Substitutions in a nanobody modelled against a DivIVA domain-containing protein

The target was a DivIVA domain-containing protein from Actinoplanes missouriensis, possibly just one domain of it. The starting binder was a 116-residue nanobody (VHH), numbered here sequentially rather than by an antibody scheme.

Target sequence: MTSTFTVVLRGYDRDRVDQLLGEVEAAVASADPVKRESARRRLLDPDLVVVLRGYARDEVDAALKEAAQRLSDA

Starting nanobody: EVQLVESGGGQVETGGSLRLSCQASGSISSIFFMAWFRQRPGKEREFVATISMLRPSTTYGSSVKGRFTISRDNAKSTVYLQMNSLKPEDTAVYYCYAFSRYSESWGQGTQVTVSS

Backbone model:
Amino acid sequence: MTSTFTVVLRGYDRDRVDQLLGEVEAAVASADPVKRESARRRLLDPDLVVVLRGYARDEVDAALKEAAQRLSDA
Amino acid sequence: EVQLVESGGGQVETGGSLRLSCQASGSISSIFFMAWFRQRPGKEREFVATISMLRPSTTYGSSVKGRFTISRDNAKSTVYLQMNSLKPEDTAVYYCYAFSRYSESWGQGTQVTVSS
Repeated sequence: MTSTFTVVLRGYDRDRVDQLLGEVEAAVASADPVKRESARRRLLDPDLVVVLRGYARDEVDAALKEAAQRLSDA
Repeated sequence: EVQLVESGGGQVETGGSLRLSCQASGSISSIFFMAWFRQRPGKEREFVATISMLRPSTTYGSSVKGRFTISRDNAKSTVYLQMNSLKPEDTAVYYCYAFSRYSESWGQGTQVTVSS
């Protein structure tokens, strides 16, 4: 299994995206509904920056919106 | 959507070892991370281990750290849980889990029984 996002010119910083999804991992692992809601809010208002080589912005935007929906479905 | 099939459960003596496998199929490129959970008799389901699909990162529950190792084989689309130094309190149904762009998916569960 490999990365789920295409690397492009002027994309989102990969480390920031990876860290954000790592927060979802921690929320799921804790089974804490407060952490789950906090992770959901972070996905809907991420602090992402554009860099020379990063993840395709349209792919990340769609994925974060859909992941936030998964977190709210609980 | 993602399908998960677990295998490798069974009965083993205290101090023994088992390796669980979880094979993923379907939209596997959409998976952000996979995990193992377990449900001990009379207890709530609890976290065991997680592995990121995006970075070389693993995390363990405190009761299994140092004894269990989560790993993956990307060519086989499979995640493993190596369980060493097993104790009776590790007796549980172990569930594979995947968090993907499109779904949260659970396997069917596999029984692990550790006898004294």

The site was mostly helical, covering target residues from R14 to R36 and from A63 to L71, along with the N-terminal loop. It mixed nonpolar side chains such as F5, L21, V24 and V28 with charged ones such as D18, E25 and R70. All structures and outcomes below were computer predictions, and none was measured at the bench.

Round 1. Predicted affinity for the S30H+F99I variant fell sharply below that of the starting design. Binder S30, in CDR1, had made no lasting contact, while F99, in CDR3, had packed against target V24, A67, R70 and L71. The variant could not be placed on the target with confidence. Losing the ring from that largely nonpolar patch was a plausible cause, but the two substitutions were not separated.

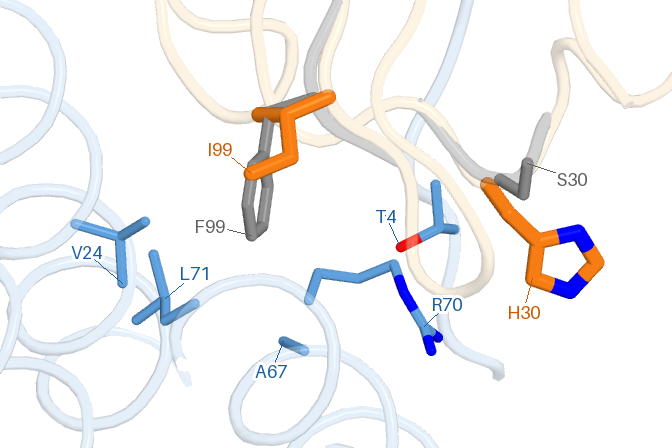
S30H+F99I laid onto the earlier design's pose near target T4, V24, A67, R70 and L71, with old side chains gray, new ones orange and target residues blue. In every panel, a dashed line is a polar contact in that particular model; some don't hold up in repeat predictions, and the text doesn't count them.

Round 2. With F33I, the running best was expected to remain by far the better binder. Binder F33, in CDR1, had lain across target V24, E25 and V28, and no reliable pose emerged without it. Isoleucine is also hydrophobic, so the position seemed to need the breadth and reach of the aromatic ring as well.

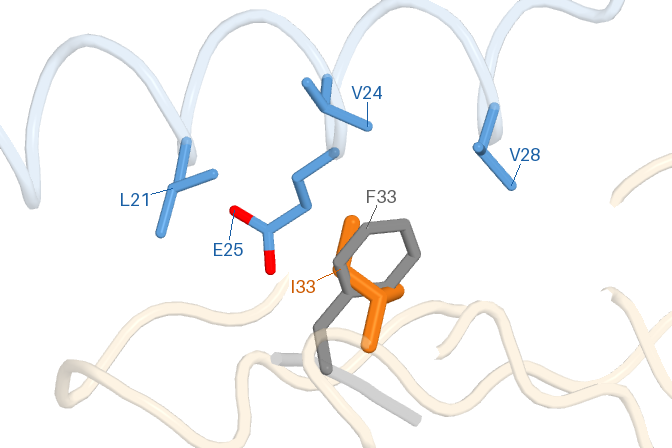
F33I beside target L21, V24, E25 and V28.

Round 3. In the modelling, F32V appeared to compromise binding severely. Binder F32, also in CDR1, had rested on target F5 and L21, linking the N-terminal loop to a helix. The valine variant had no dependable placement, perhaps because its short, branched side chain could not span the two.

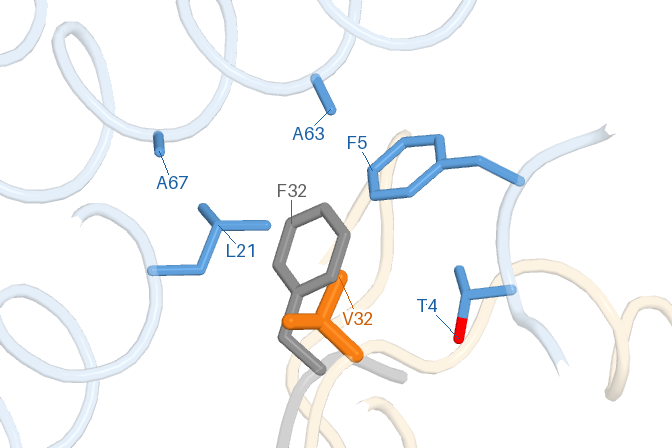
F32V with target T4, F5, L21, A63 and A67.

Round 4. Predicted affinity dropped steeply for S52G+R55L, both in CDR2. Binder G52 only grazed target E25, as the serine had, and L55 lay against target D18, as the arginine had. Elsewhere, binder Y102 lost its packing with target E66. These modest changes did little to explain so large a drop, though removing a positive charge beside an aspartate or loosening the loop with glycine might have contributed.

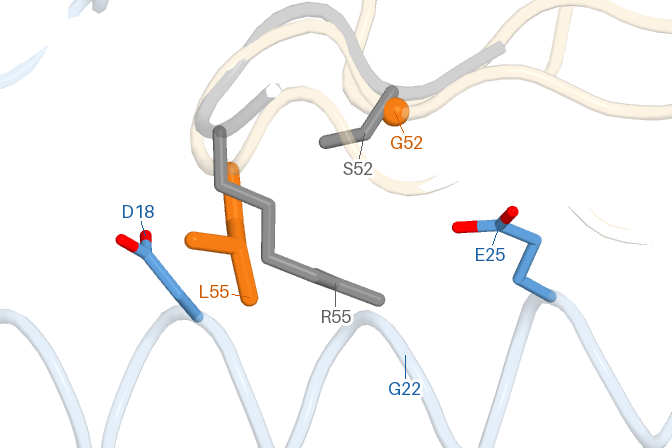
S52G+R55L near target D18, G22 and E25.

Round 5. S52Y+R55E was predicted to leave the running best well ahead as a binder. Binder S52 had skimmed target E25 and R55 had packed on target D18, but the variant's pose was too uncertain to assign new contacts. Glutamate could have been repelled by this acidic face, or tyrosine could have crowded it.

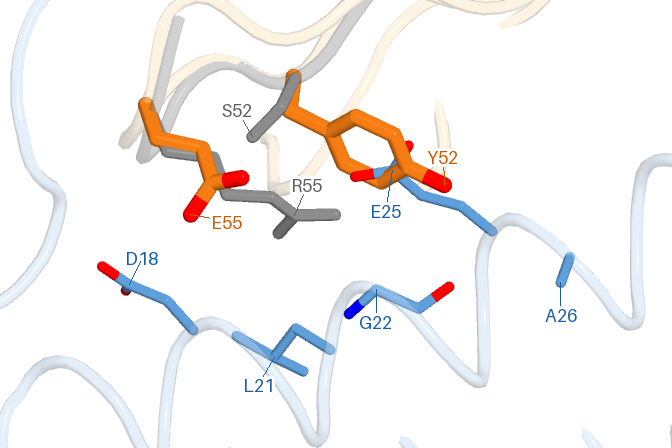
S52Y+R55E laid onto the earlier design's pose near target D18, L21, G22 and E25.

Round 6. By the calculation, S57R+R101A appeared to boost binding, and the variant became the running best. In CDR2, binder S57 had held no stable contact, whereas R57 formed salt bridges with target D18 and E25 and a hydrogen bond to the D18 backbone. In CDR3, A101 gave up the arginine's packing and salt bridge with target E66, stayed against A63, and hydrogen-bonded through its backbone to R70. Binder F32 also reached target A63, F37 reached A29, and T50 gained a hydrogen bond to E25. A long cation suited the acidic helix face, but neither substitution could be credited alone.

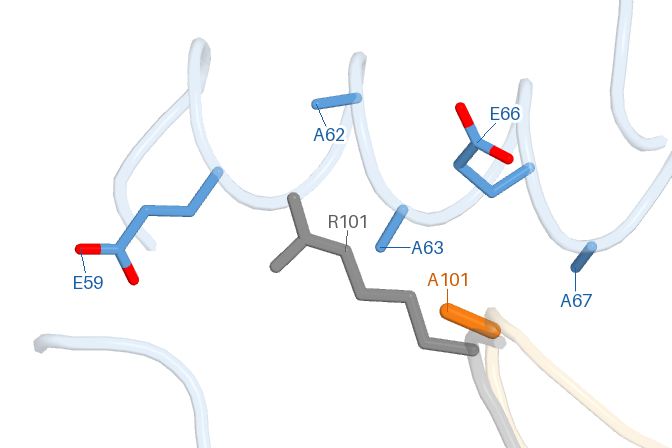
R101A among target E59, A62, A63, E66 and A67.

Round 7. Predicted affinity for F32I+S100Q was far lower than for the new running best. Binder F32 had been packing on target F5, L21 and A63, while S100, in CDR3, had only brushed target R70. No trustworthy pose was found. The result echoed round 3, where position 32 also lost its ring, although the glutamine may have played a part.

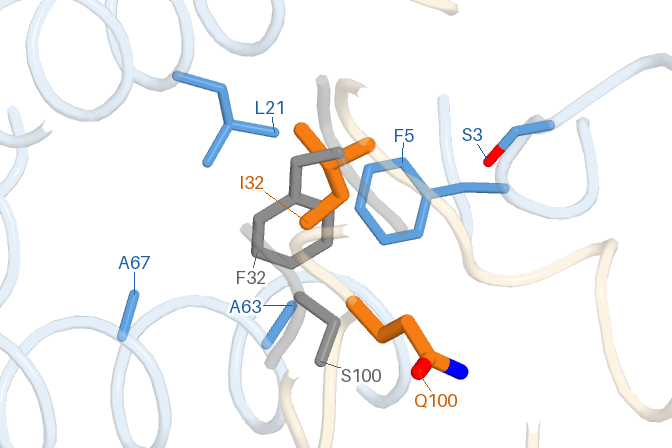
F32I+S100Q with target S3, F5, L21, A63 and A67.

Round 8. With S30M, the running best was predicted to be outperformed, so the methionine was carried forward alongside R57 and A101. The binder's serine had made no persistent contact, but M30 packed against target F5. Binder S77 lost its contact with target M1. The flexible, nonpolar side chain probably helped by covering more of the F5 ring, next to the surface already held by binder F32.

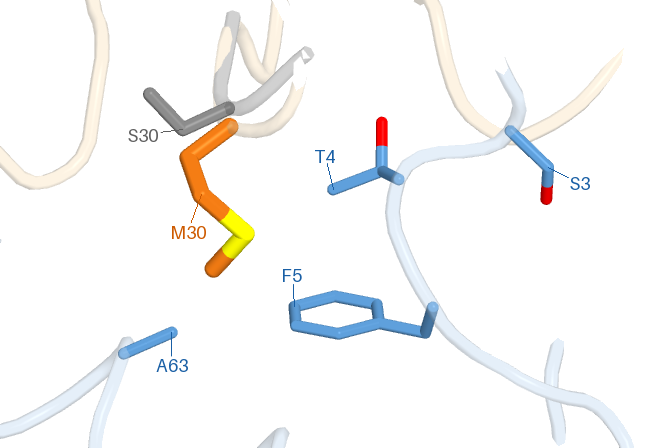
S30M near target S3, T4, F5 and A63.

Round 9. In the prediction, M53R appeared to weaken binding greatly. Binder M53, in CDR2, had packed on target M1; the arginine instead lay against T2 and hydrogen-bonded to T4. Binder M34 also lost target M1, F32 lost F5, and S52 lost a hydrogen bond to D18. The new polar contact apparently did not make up for the disturbed nonpolar packing around the target's N-terminus.

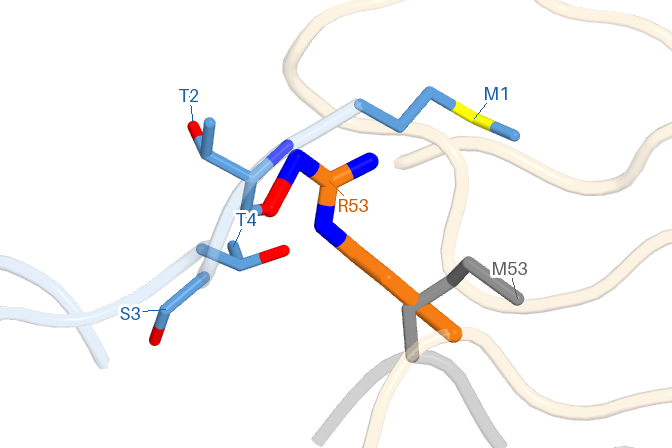
R replacing M in M53R, beside target M1, T2, S3 and T4.

Round 10. Predicted affinity went down heavily for F99Y. The binder's tyrosine kept target R70 and picked up V28, but no longer packed on V24, A67 or L71. Binder Y102 gained a backbone hydrogen bond to target R70, while the F32 contact with target F5, the F37 contact with A29 and the S52 hydrogen bond to D18 disappeared. The patch seemed to fit phenylalanine closely, with even an added hydroxyl enough to displace the ring.

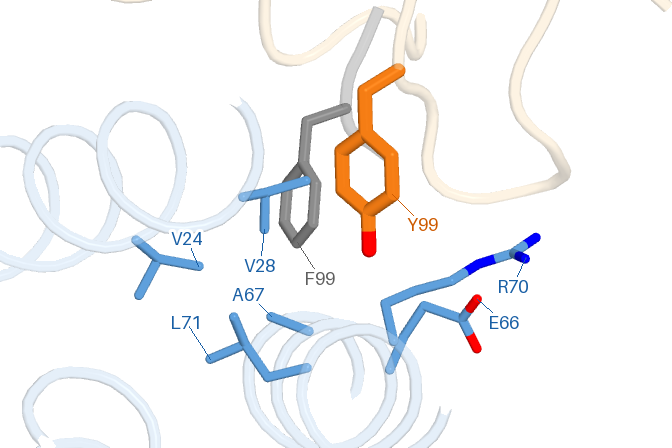
F99Y with target V24, V28, A67, R70 and L71.

Round 11. M34Y+T50K was expected to bind much less well than the running best. Binder M34, in CDR1, had packed on target M1, and T50, in CDR2, had both touched and hydrogen-bonded to target E25. The variant did not settle into a credible pose. Lysine could in principle pair with E25, but both new side chains were bulkier and either might have lacked room.

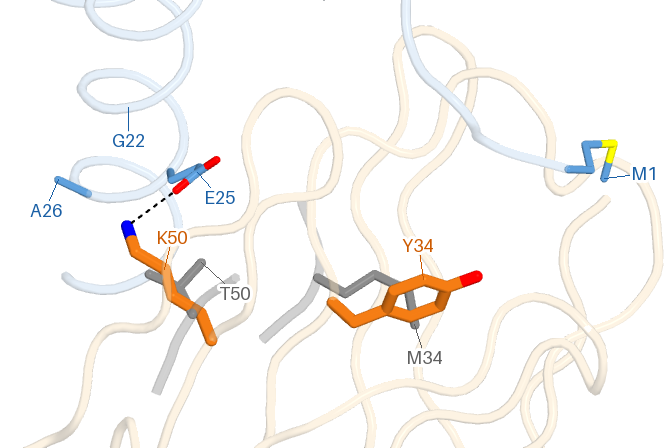
M34Y+T50K near target M1, G22, E25 and A26.

Round 12. As modelled, F33R+F99M appeared to damage binding badly. Binder F33 had covered target V24, E25 and V28, and F99 had covered V24, A67, R70 and L71. The variant's position on the target was unresolved. It lacked both rings that met at V24, and replacing either one alone had already brought a large predicted loss.

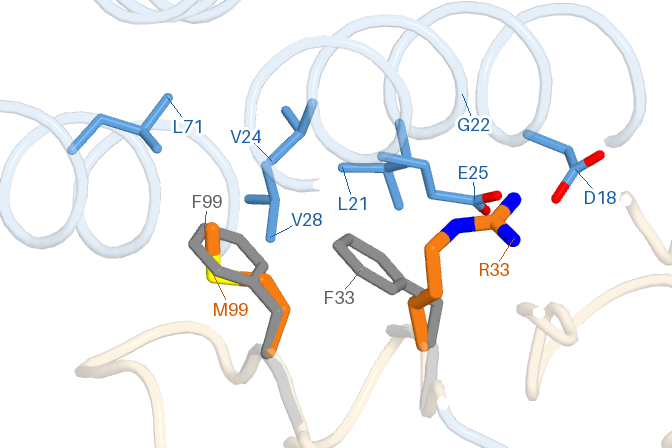
F33R+F99M laid onto the earlier design's pose near target L21, V24, E25, V28 and L71.

Round 13. Predicted affinity for F32Y+R57E declined drastically. Binder Y32 kept target F5 and L21 but lost the phenylalanine's contacts with T4 and A63. E57 made no sustained contact, giving up the arginine's salt bridges to target D18 and E25 and its hydrogen bond to the D18 backbone. Binder F37 also lost target A29, S52 lost D18, and L54 lost F5. Charge reversal beside acidic residues was a likely contributor, though the tyrosine's share was unknown.

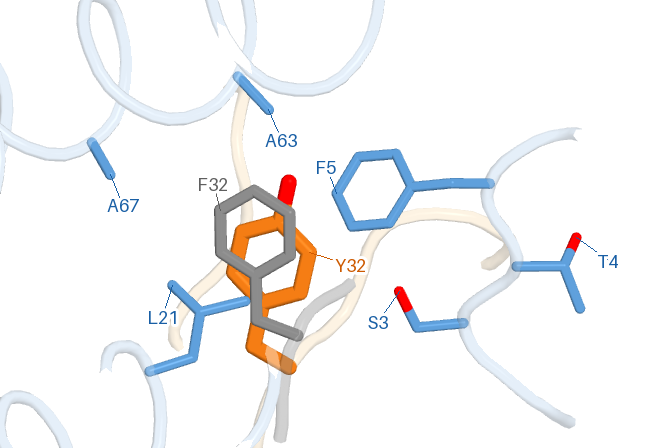
F32Y with target T4, F5, L21, A63 and A67.

Round 14. With F99I alone, the running best was again expected to be much the stronger binder. Binder F99 had packed on target V24, A67, R70 and L71, and the isoleucine variant yielded no convincing pose. This substitution was therefore sufficient for a large predicted loss in this background, suggesting that it could also have accounted for round 1.

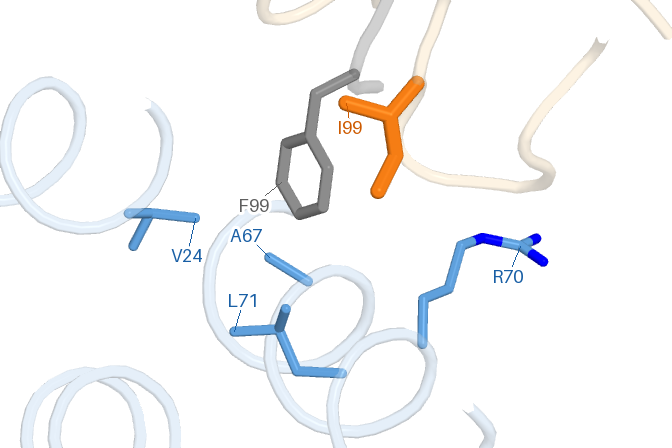
F99I beside target V24, A67, R70 and L71.

Round 15. Computationally, E104D appeared to impair binding substantially. Binder E104, in CDR3, had formed a salt bridge with target R36, whereas the aspartate merely skirted R70. Binder S100 gained a backbone hydrogen bond to R70, but F37 lost target A29, and the hydrogen bonds from S52 and R57 to D18 were lost. The charge was unchanged, so a side chain shorter by one methylene probably could not reach R36.

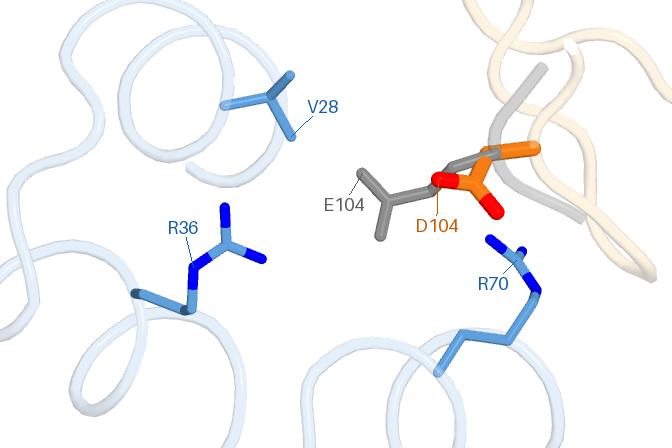
E104D with target V28, R36 and R70.

Round 16. Predicted affinity for F33S+R55G went far down. Binder S33 hydrogen-bonded to target E25 but lost the ring's packing on V24, E25 and V28. R55 had packed on target R14 and D18 and formed a salt bridge with D15, while G55 scarcely met D18. Removing the like charge near R14 did not rescue the variant. Binder F99 picked up target E25, E104 picked up V28, and S100 gained a backbone hydrogen bond to R70, but F37 lost V28, F47 lost A29, and L54 lost L21. The interface seemed to have shifted after losing two large side chains.

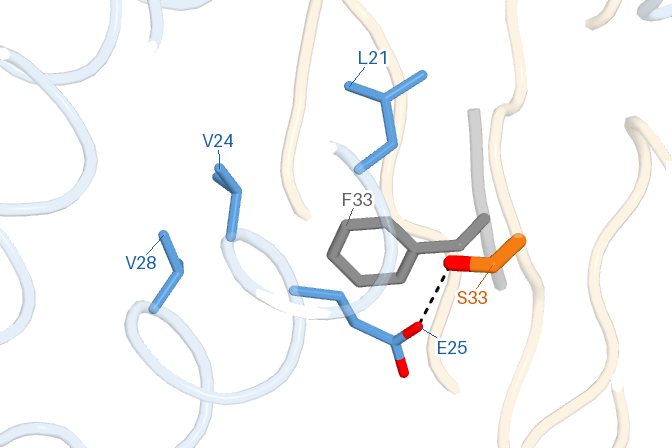
F33S near target L21, V24, E25 and V28.

The best design overall was that of round 8, carrying S30M+S57R+R101A. It was predicted to bind better than the start, and its interface was modelled with confidence.

Final nanobody: EVQLVESGGGQVETGGSLRLSCQASGSISMIFFMAWFRQRPGKEREFVATISMLRPRTTYGSSVKGRFTISRDNAKSTVYLQMNSLKPEDTAVYYCYAFSAYSESWGQGTQVTVSS

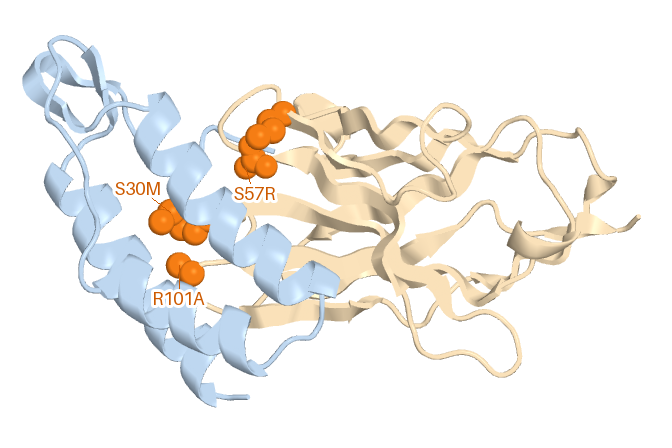
The whole final complex, with the target pale blue, the binder pale orange and the side chains that differ from the start as orange spheres.

The predictions favored a nonpolar core built on binder phenylalanines: F32 on target F5 and L21, F33 on V24 and V28, and F99 on V24, A67 and L71. They also favored methionine at binder position 30, against target F5, and at 53, against M1. Binder L54 on target L21 and framework F37 and F47 near A29 extended this surface, though those positions were never varied.

Around that core, the preferred design placed long, complementary charges: binder R57 toward target D18 and E25, R55 toward D15, and E104 toward R36. Support for the two arginines, and for the small A101, came only from paired substitutions. The predictions argued against smaller aliphatic replacements for the core rings, tyrosine at 99, arginine at 53 and a shorter acid at 104. Less directly, they also argued against negative charges facing the target's acidic helix.